The target, a halobacterial output domain-containing protein, poses a problem of mixed chemistry: its short helices and loops set nonpolar side chains beside acidic ones, so a binder must cover the former without burying charges unpaired. Predicted structures, not measurements, underlie every contact and binding outcome described here.

Target sequence: MPESPHDRSNAGPQAYRTDGYSMISTRVVLVIADETGTEIDALPTLYETINPEALDQLVESATDRAVSVTFEYYNHRITVTGDGEIDVRPV

Starting antibody Fv: VH: EVQLVQSGAEVKKPGESLKISCKGSGYNLKKYYIGWVRQMPGKGLEWMGIISPDNSDTRYSPSFQGQVTISADKSISTAYLQWSSLKASDTAMYYCARTDKVTKITDFWGQGTLVTVSS VL: DIVMTQSPDSLAVSLGERATINCKSSQSLYHSKLMVNVLAWYQQKPGQPPKLLIYWASVLNSGVPDRFSGSGSGTDFTLTISSLQAEDVAVYYCQQIRSLPLTFGQGTKVEIK

Folding the sequences together gives this model.
Amino acid sequence: MPESPHDRSNAGPQAYRTDGYSMISTRVVLVIADETGTEIDALPTLYETINPEALDQLVESATDRAVSVTFEYYNHRITVTGDGEIDVRPV
Amino acid sequence: EVQLVQSGAEVKKPGESLKISCKGSGYNLKKYYIGWVRQMPGKGLEWMGIISPDNSDTRYSPSFQGQVTISADKSISTAYLQWSSLKASDTAMYYCARTDKVTKITDFWGQGTLVTVSS
Amino acid sequence: DIVMTQSPDSLAVSLGERATINCKSSQSLYHSKLMVNVLAWYQQKPGQPPKLLIYWASVLNSGVPDRFSGSGSGTDFTLTISSLQAEDVAVYYCQQIRSLPLTFGQGTKVEIK
Repeated sequence: MPESPHDRSNAGPQAYRTDGYSMISTRVVLVIADETGTEIDALPTLYETINPEALDQLVESATDRAVSVTFEYYNHRITVTGDGEIDVRPV
Repeated sequence: EVQLVQSGAEVKKPGESLKISCKGSGYNLKKYYIGWVRQMPGKGLEWMGIISPDNSDTRYSPSFQGQVTISADKSISTAYLQWSSLKASDTAMYYCARTDKVTKITDFWGQGTLVTVSS
Repeated sequence: DIVMTQSPDSLAVSLGERATINCKSSQSLYHSKLMVNVLAWYQQKPGQPPKLLIYWASVLNSGVPDRFSGSGSGTDFTLTISSLQAEDVAVYYCQQIRSLPLTFGQGTKVEIK
């Protein structure tokens, strides 16, 4: 349940609670599936774009917005910040 | 607050028809299927099928295909489970539950509807 | 259909002791796109509907006490209650959510010894 149009990092389904776990890579996939209405099985593998373990470890090691990672996935520009926020924009 | 409210208990005879209901509220209904699960007396949970209430897209377990009809009325946020001709073996508790369309996780269950079919 | 098999069928455990429930699937539950094992665990107390405890094999659902934990991968999964409490007396079910139909295990009844 997003609080505003600019706060998309918490918009995923309630049934998958990944907060407090270093699974930012899974959250990226879920956000894209939700934004595009695409079945998970139809999405490209995140590995083709970025190493998911490396992304998880980088975000886990950070504590604020001073660190960010930007990459493209499924025709979207994804920005993940060290506080765990995910910004998604069409390319 | 999320709610799934099911219709009340039913006592029926073999051969009678029945339609039970599950009304959802307090959440974004477009993000979830409503699923039906059977639990026969003293037995485990059996997944029967799911429906998308907003477009009535329905999927059945092979074990229940042709045995029941799952339907929905999106104008009142309600899903239905129905039998055209009940059998004694249909005696069970029937739960509805919401299933995330993206993850397929089922995270909230109705209170159940007890259906008793006896001659 | 993916067949889910739990063991044991019933389990008696002393208060404060560890309870361990196993679940085996007939096919791998690893989802390569999500990079998680798509298995859920439910608790059903007498006279109540089931309640989601764990999803993706190891993620605790909101409000679930941390004495519950899930582990495993592929086809073999475990639900652990680290220190059994009286309110944990229930039947526990695993469910695969990898593919339709979303099948359950047969259930494991946990009782106080």

Residues are numbered sequentially along each chain, with the antibody's marked heavy or light. Each mutant was built on the baseline, the best design up to that point.

In the starting model, light CDR-L1 lay against target Ser25, Thr26, Leu30, Pro52 and the stretch from Ile40 to Pro44. Heavy Lys31 and Lys104 formed salt bridges with target Asp34 and Glu39, respectively.

## Mutant 1

With light Lys33 to Leu, Tyr55 to Glu and Arg98 to Gln in place, predicted binding was weaker than for the baseline. Light Lys33 had packed against target Ile40, Leu43 and Pro44 and hydrogen-bonded to the backbone of target Asp41 and Leu43. Leucine, whose side chain cannot donate such bonds, touched only target Ile40 and Thr45. Light Glu55 gained a hydrogen bond to target His6, while light Gln98 lost the arginine's marginal contact with target Asp41. Removing positive charge near an acidic surface may have hurt, but the three effects could not be separated.

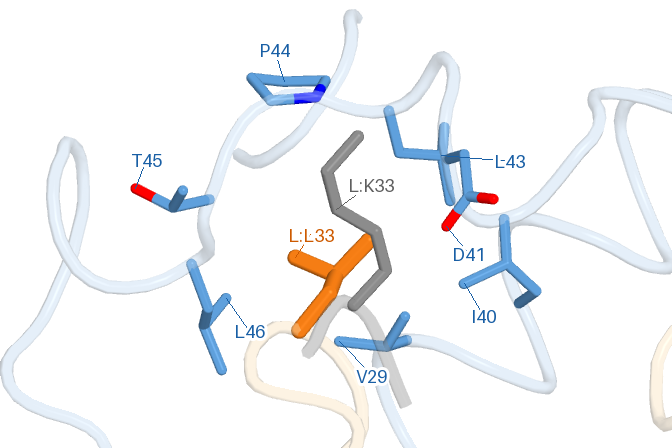
Light Lys33 to Leu is shown near target Ile40, Asp41, Leu43 and Thr45, with the old side chain gray, the new one orange and target residues blue. Only one of the repeated predictions is pictured each time, with dashes for its possible hydrogen bonds; the description keeps to bonds found in a majority of the models.

## Mutant 2

Heavy Thr103 to Phe appeared strongly unfavorable to binding in the model. This CDR-H3 threonine had rested on target Tyr16. The mutant could not be placed confidently on the target, so crowding by the larger ring remained a conjecture.

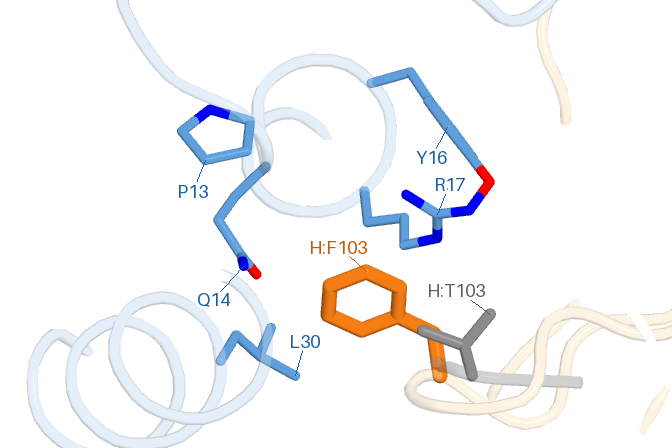
Heavy Thr103 to Phe is shown with target Pro13, Tyr16 and Leu30.

## Mutant 3

Heavy Thr103 to Trp was predicted to be detrimental to binding. The indole lay against target Pro13 and Leu30 instead of Tyr16, the antibody shifted, and heavy Lys31 lost its salt bridge to target Asp34. Both aromatic substitutions thus suggested limited room here, although size alone did not explain why phenylalanine fared worse.

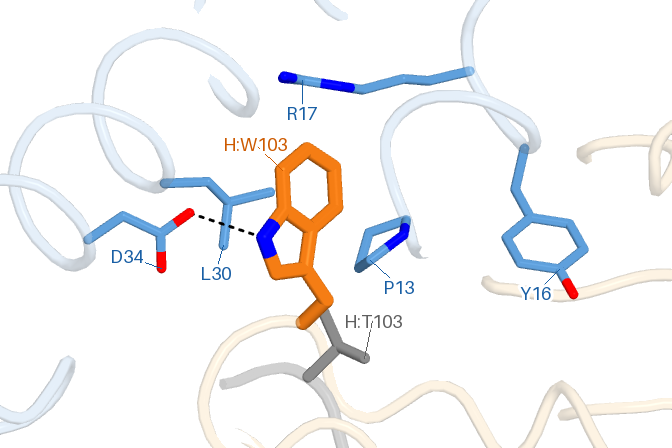
Heavy Thr103 to Trp is shown with target Pro13, Tyr16, Leu30 and Asp34.

## Mutant 4

The computed affinity of the light Met35 to Gly mutant came out behind the baseline. The CDR-L1 methionine had packed against target Ser25 and Pro52, whereas glycine made no stable contact. A new contact between heavy Val102 and target Asp34 apparently did not compensate for the uncovered surface.

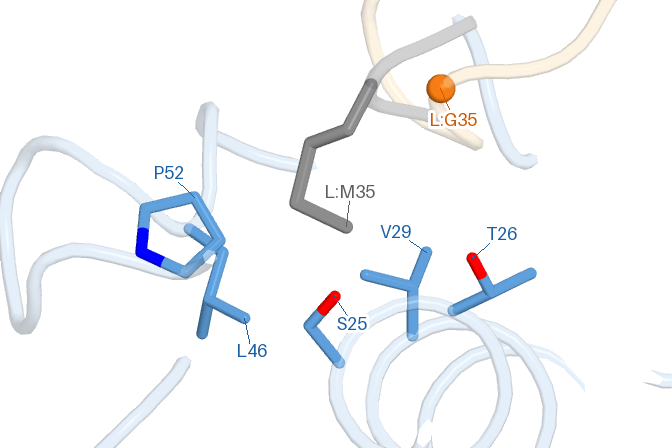
Light Met35 to Gly is shown with target Ser25, Val29 and Pro52.

## Mutant 5

Heavy Val102 to Ala strengthened predicted binding and was carried forward. Valine in this CDR-H3 position had packed against target Ile40, which alanine only grazed. As the antibody resettled, heavy Asp100 and Thr103 each gained a hydrogen bond to target Tyr16, while light His31 lost its packing on target Ile40 and light Lys33 its packing on target Pro44. The benefit probably came from this rearrangement rather than from alanine's own contacts.

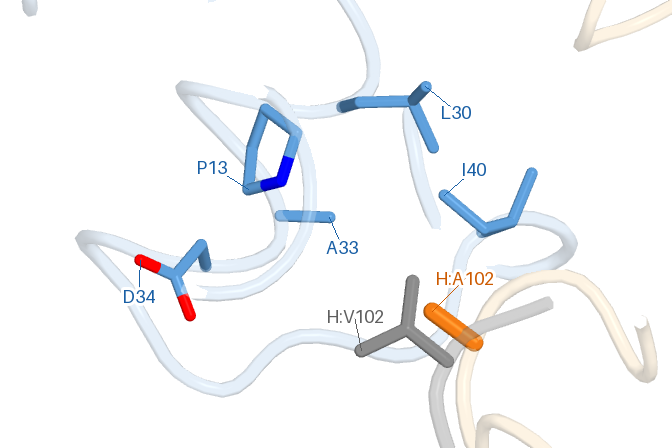
Heavy Val102 to Ala is shown with target Ala33, Asp34 and Ile40.

## Mutant 6

With heavy Thr103 to Trp, light Met35 to Trp and light Tyr55 to Glu combined, modelled binding was far weaker than for the baseline. Light Trp35 kept the methionine's contacts and added target Thr26, Val29 and Leu46. Heavy Trp103 left target Tyr16 for Arg8 and Leu30, and light Glu55 traded packing on target Tyr16 for a salt bridge with target Arg8.

Heavy Asp100, heavy Ile105 and light Trp56 also lost contact with target Tyr16, and heavy Asp100 came close to the like charge of target Asp34. These changes plausibly outweighed the new contacts. Only heavy Trp103 had been tested alone, and it had been unfavorable.

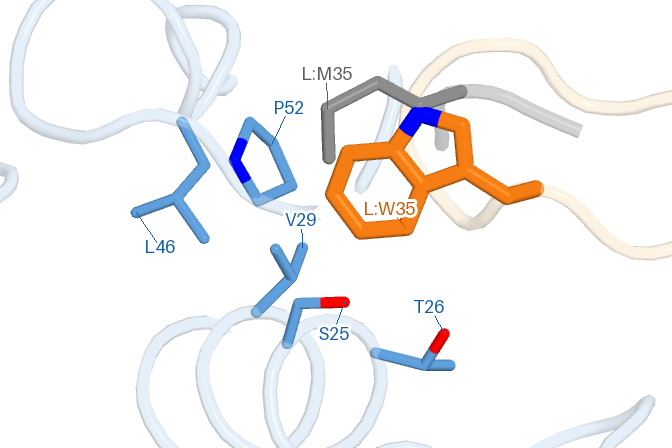
Light Met35 to Trp is shown with target Ser25, Val29, Leu46 and Pro52.

## Mutant 7

Heavy Tyr33 to Trp, heavy Ile105 to Leu and light Met35 to Gly together appeared highly unfavorable to computed binding. In the baseline, heavy Tyr33 had no consistent partner, heavy Ile105 lay against target Tyr16, and light Met35 covered target Ser25 and Pro52. No reliable arrangement of the mutant complex emerged. The glycine probably contributed, given its earlier result alone.

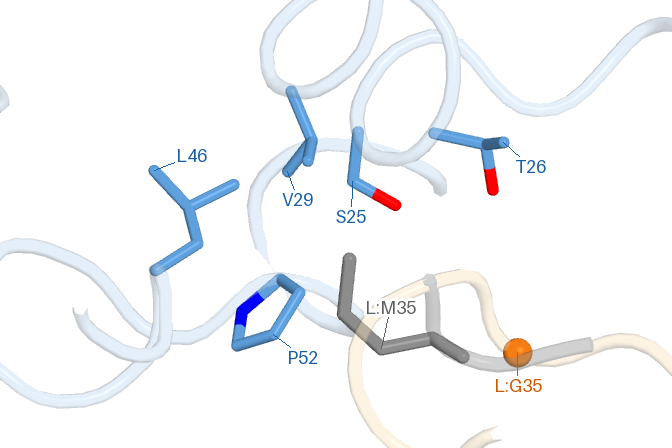
Light Met35 to Gly is shown with target Ser25, Leu46 and Pro52.

## Mutant 8

Light His31 to Arg was predicted to be detrimental. It converted this CDR-L1 residue's hydrogen bond with target Asp41 into a salt bridge, but the antibody moved. Light Leu34 reached target Val29 and light Tyr55 bonded to target Arg27, while heavy Asp100 and Thr103 lost their hold on target Tyr16. The longer side chain may have paired its charge at the expense of the fit elsewhere.

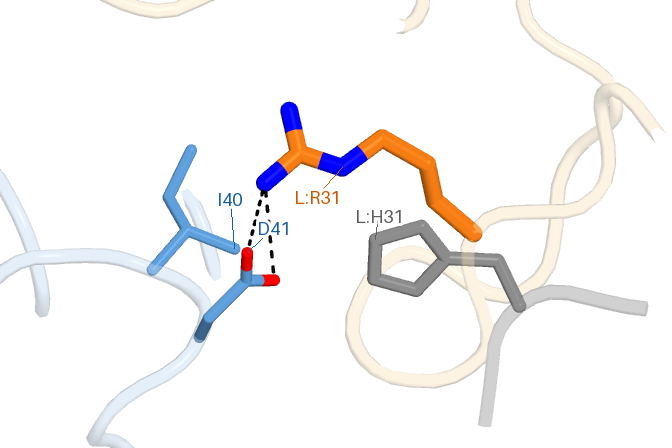
Light His31 to Arg is shown with target Ile40 and Asp41.

## Mutant 9

The mutant combining heavy Ala102 to Ile, light His31 to Gln and light Val59 to Ile came out ahead in predicted affinity and became the baseline. Heavy Ile102 packed against target Ala33, Asp34 and Ile40, far more than alanine had reached. Light Gln31 kept the hydrogen bond to target Asp41 and added packing on target Ile40. In CDR-L2, light Ile59 met target Tyr21, with which the valine had lost steady contact.

Heavy Lys104 and light Arg98 gained salt bridges to target Glu39 and Asp41, respectively, and light Leu34 reached target Val29, although heavy Thr103 lost its hydrogen bond to target Tyr16. Fuller packing alongside paired charges was a plausible explanation, but no single mutation could be credited.

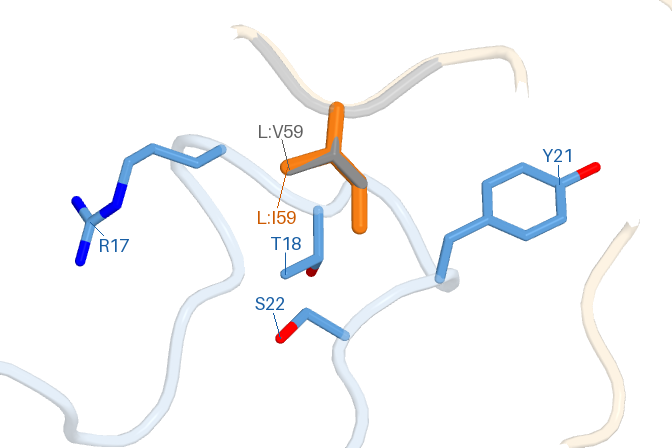
Light Val59 to Ile is shown near target Tyr21 and Ser22, with the old binder laid onto the new pose.

## Mutant 10

Light Val36 to Ile left predicted binding essentially as it was and was not retained. The CDR-L1 valine had packed against target Tyr21, whereas isoleucine only brushed target Met23 and Thr26. Light Trp56 gained target Met23 as light Ile59 lost target Tyr21, suggesting an even exchange of nonpolar contacts.

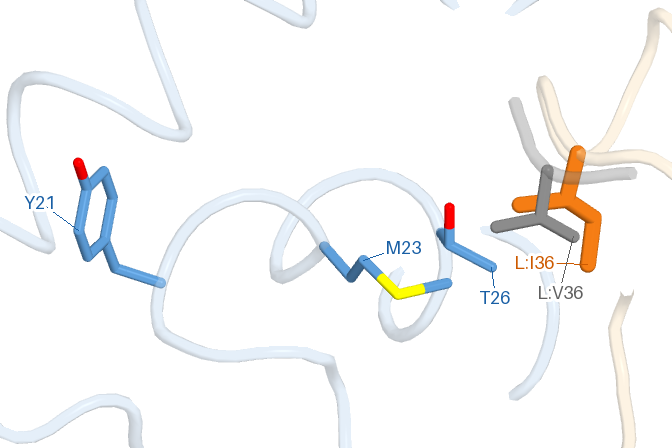
Light Val36 to Ile is shown with target Tyr21, Met23 and Thr26.

## Mutant 11

With light Tyr55 to Gly in place, computed binding was weaker than for the baseline. Neither residue at this framework position touched the target consistently, so contacts did not explain the loss. The ring may have supported neighboring loops.

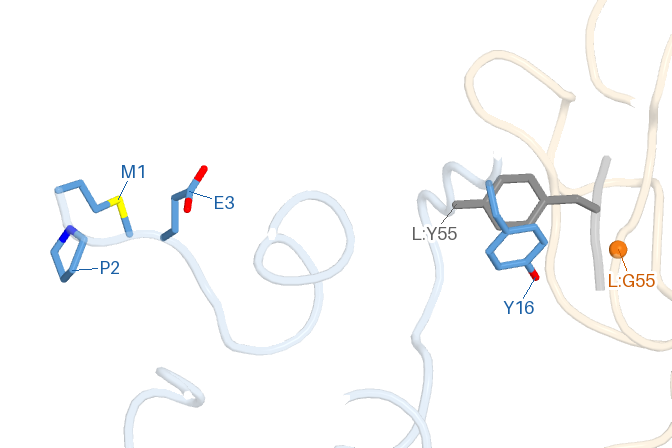
Light Tyr55 to Gly is shown with target Pro2, Glu3 and Tyr16.

## Mutant 12

Heavy Ile105 to His appeared unfavorable to modelled binding. The antibody shifted, but neither side chain had a stable target partner. An effect of the more polar ring on the shape of CDR-H3 was possible, though not established.

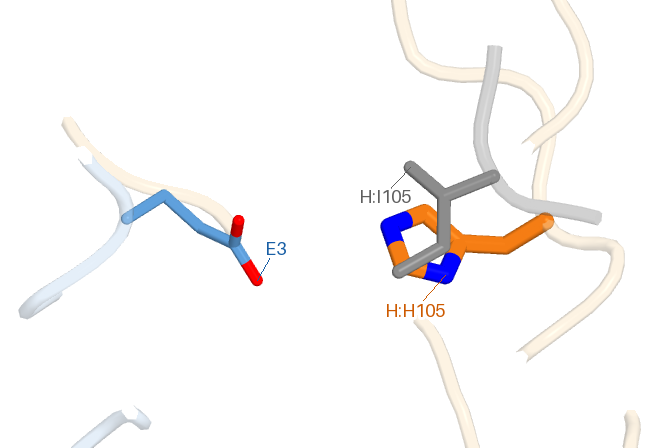
Heavy Ile105 to His is shown with target Glu3.

## Mutant 13

Heavy Tyr32 to Arg, light Ser58 to Asp and light Ile59 to Arg were together predicted to be neutral, and the baseline was kept. Heavy Arg32 in CDR-H1 formed a salt bridge with target Asp7, where tyrosine had lacked a partner. Both light-chain positions lost their packing on target Tyr21, so gain and loss may have cancelled.

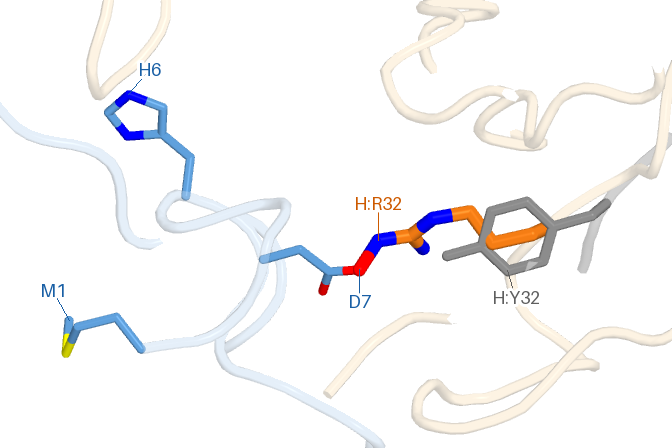
Heavy Tyr32 to Arg is shown with target His6 and Asp7.

## Mutant 14

The predicted affinity of the heavy Ile102 to Pro mutant fell behind the baseline. Proline kept the contact with target Ala33 but lost Asp34 and Ile40. Because alanine had earlier outperformed valine, short reach was probably not the whole explanation, and proline may also have constrained the loop backbone.

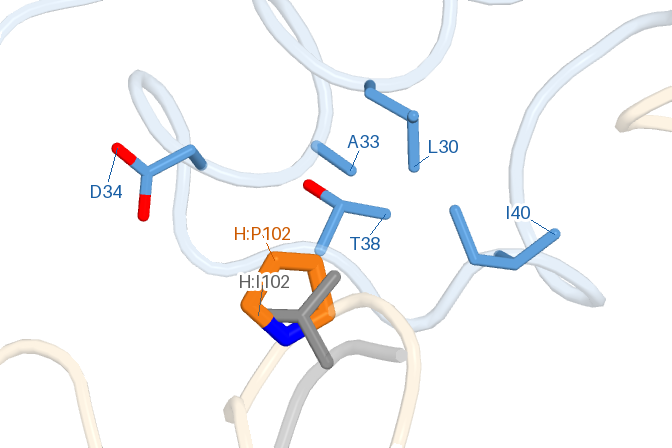
Heavy Ile102 to Pro is shown with target Ala33, Asp34 and Ile40.

## Mutant 15

Light Ser62 to Leu left computed binding about the same and was not adopted. Neither residue at this CDR-L2 position held a target contact, so the added nonpolar bulk presumably had nothing to cover.

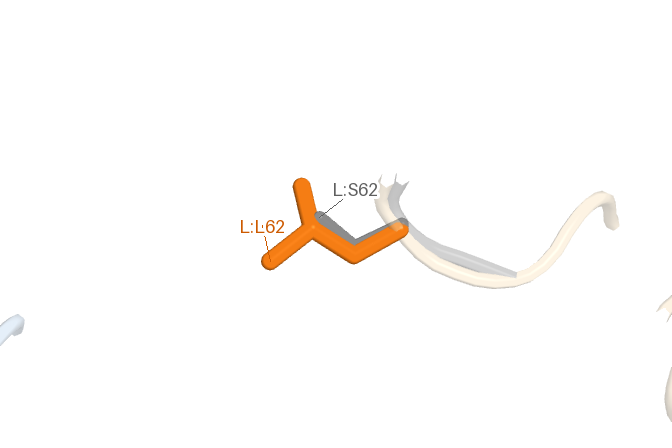
Light Ser62 to Leu is shown with the old binder laid onto the new pose and no target residue close enough to draw.

## Mutant 16

With light Met35 to Phe in place, predicted binding was stronger than for the baseline, and the mutation was kept. The ring preserved the contacts with target Ser25 and Pro52 and added Leu46 and Tyr47, apparently filling this largely nonpolar patch better than methionine. That agreed with the loss seen for glycine, while tryptophan had been tested only alongside other mutations.

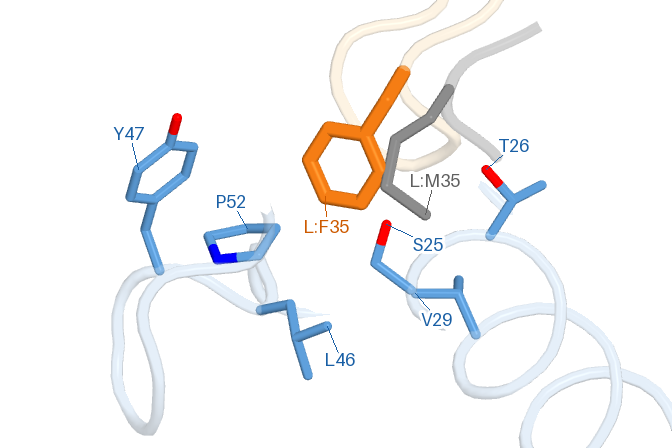
Light Met35 to Phe is shown with target Ser25, Leu46, Tyr47 and Pro52.

## Final design and site preferences

Mutant 16 was the best design overall, with a confidently modelled interface and far better predicted binding than the start. It carried heavy Val102 to Ile and light His31 to Gln, Met35 to Phe and Val59 to Ile.

Final sequence: VH: EVQLVQSGAEVKKPGESLKISCKGSGYNLKKYYIGWVRQMPGKGLEWMGIISPDNSDTRYSPSFQGQVTISADKSISTAYLQWSSLKASDTAMYYCARTDKITKITDFWGQGTLVTVSS VL: DIVMTQSPDSLAVSLGERATINCKSSQSLYQSKLFVNVLAWYQQKPGQPPKLLIYWASILNSGVPDRFSGSGSGTDFTLTISSLQAEDVAVYYCQQIRSLPLTFGQGTKVEIK

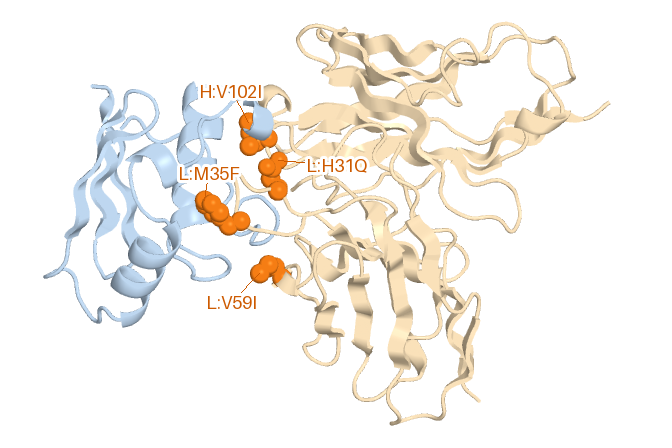
The final complex is shown with the target pale blue, the binder pale orange and side chains that differ from the start as orange spheres.

The predictions favored an interface centered on CDR-L1, with phenylalanine at light 35 against target Leu46, Tyr47 and Pro52. The best model also retained light Leu34 and Trp56 on target Thr26 and Leu30, and light Lys33 bonded to the backbone of target Asp41 and Leu43. Isoleucine at heavy 102 and a neutral hydrogen-bonding glutamine at light 31 flanked target Ile40, although their benefit was seen only jointly with light Ile59. Heavy Lys31, heavy Lys104 and light Arg98 paired with target Asp34, Glu39 and Asp41, respectively.

The predictions disfavored aromatic bulk at heavy 103, proline at heavy 102, histidine at heavy 105, glycine at light 35 or 55, and arginine at light 31. They gave no advantage to mutants that gained a salt bridge while surrendering existing packing.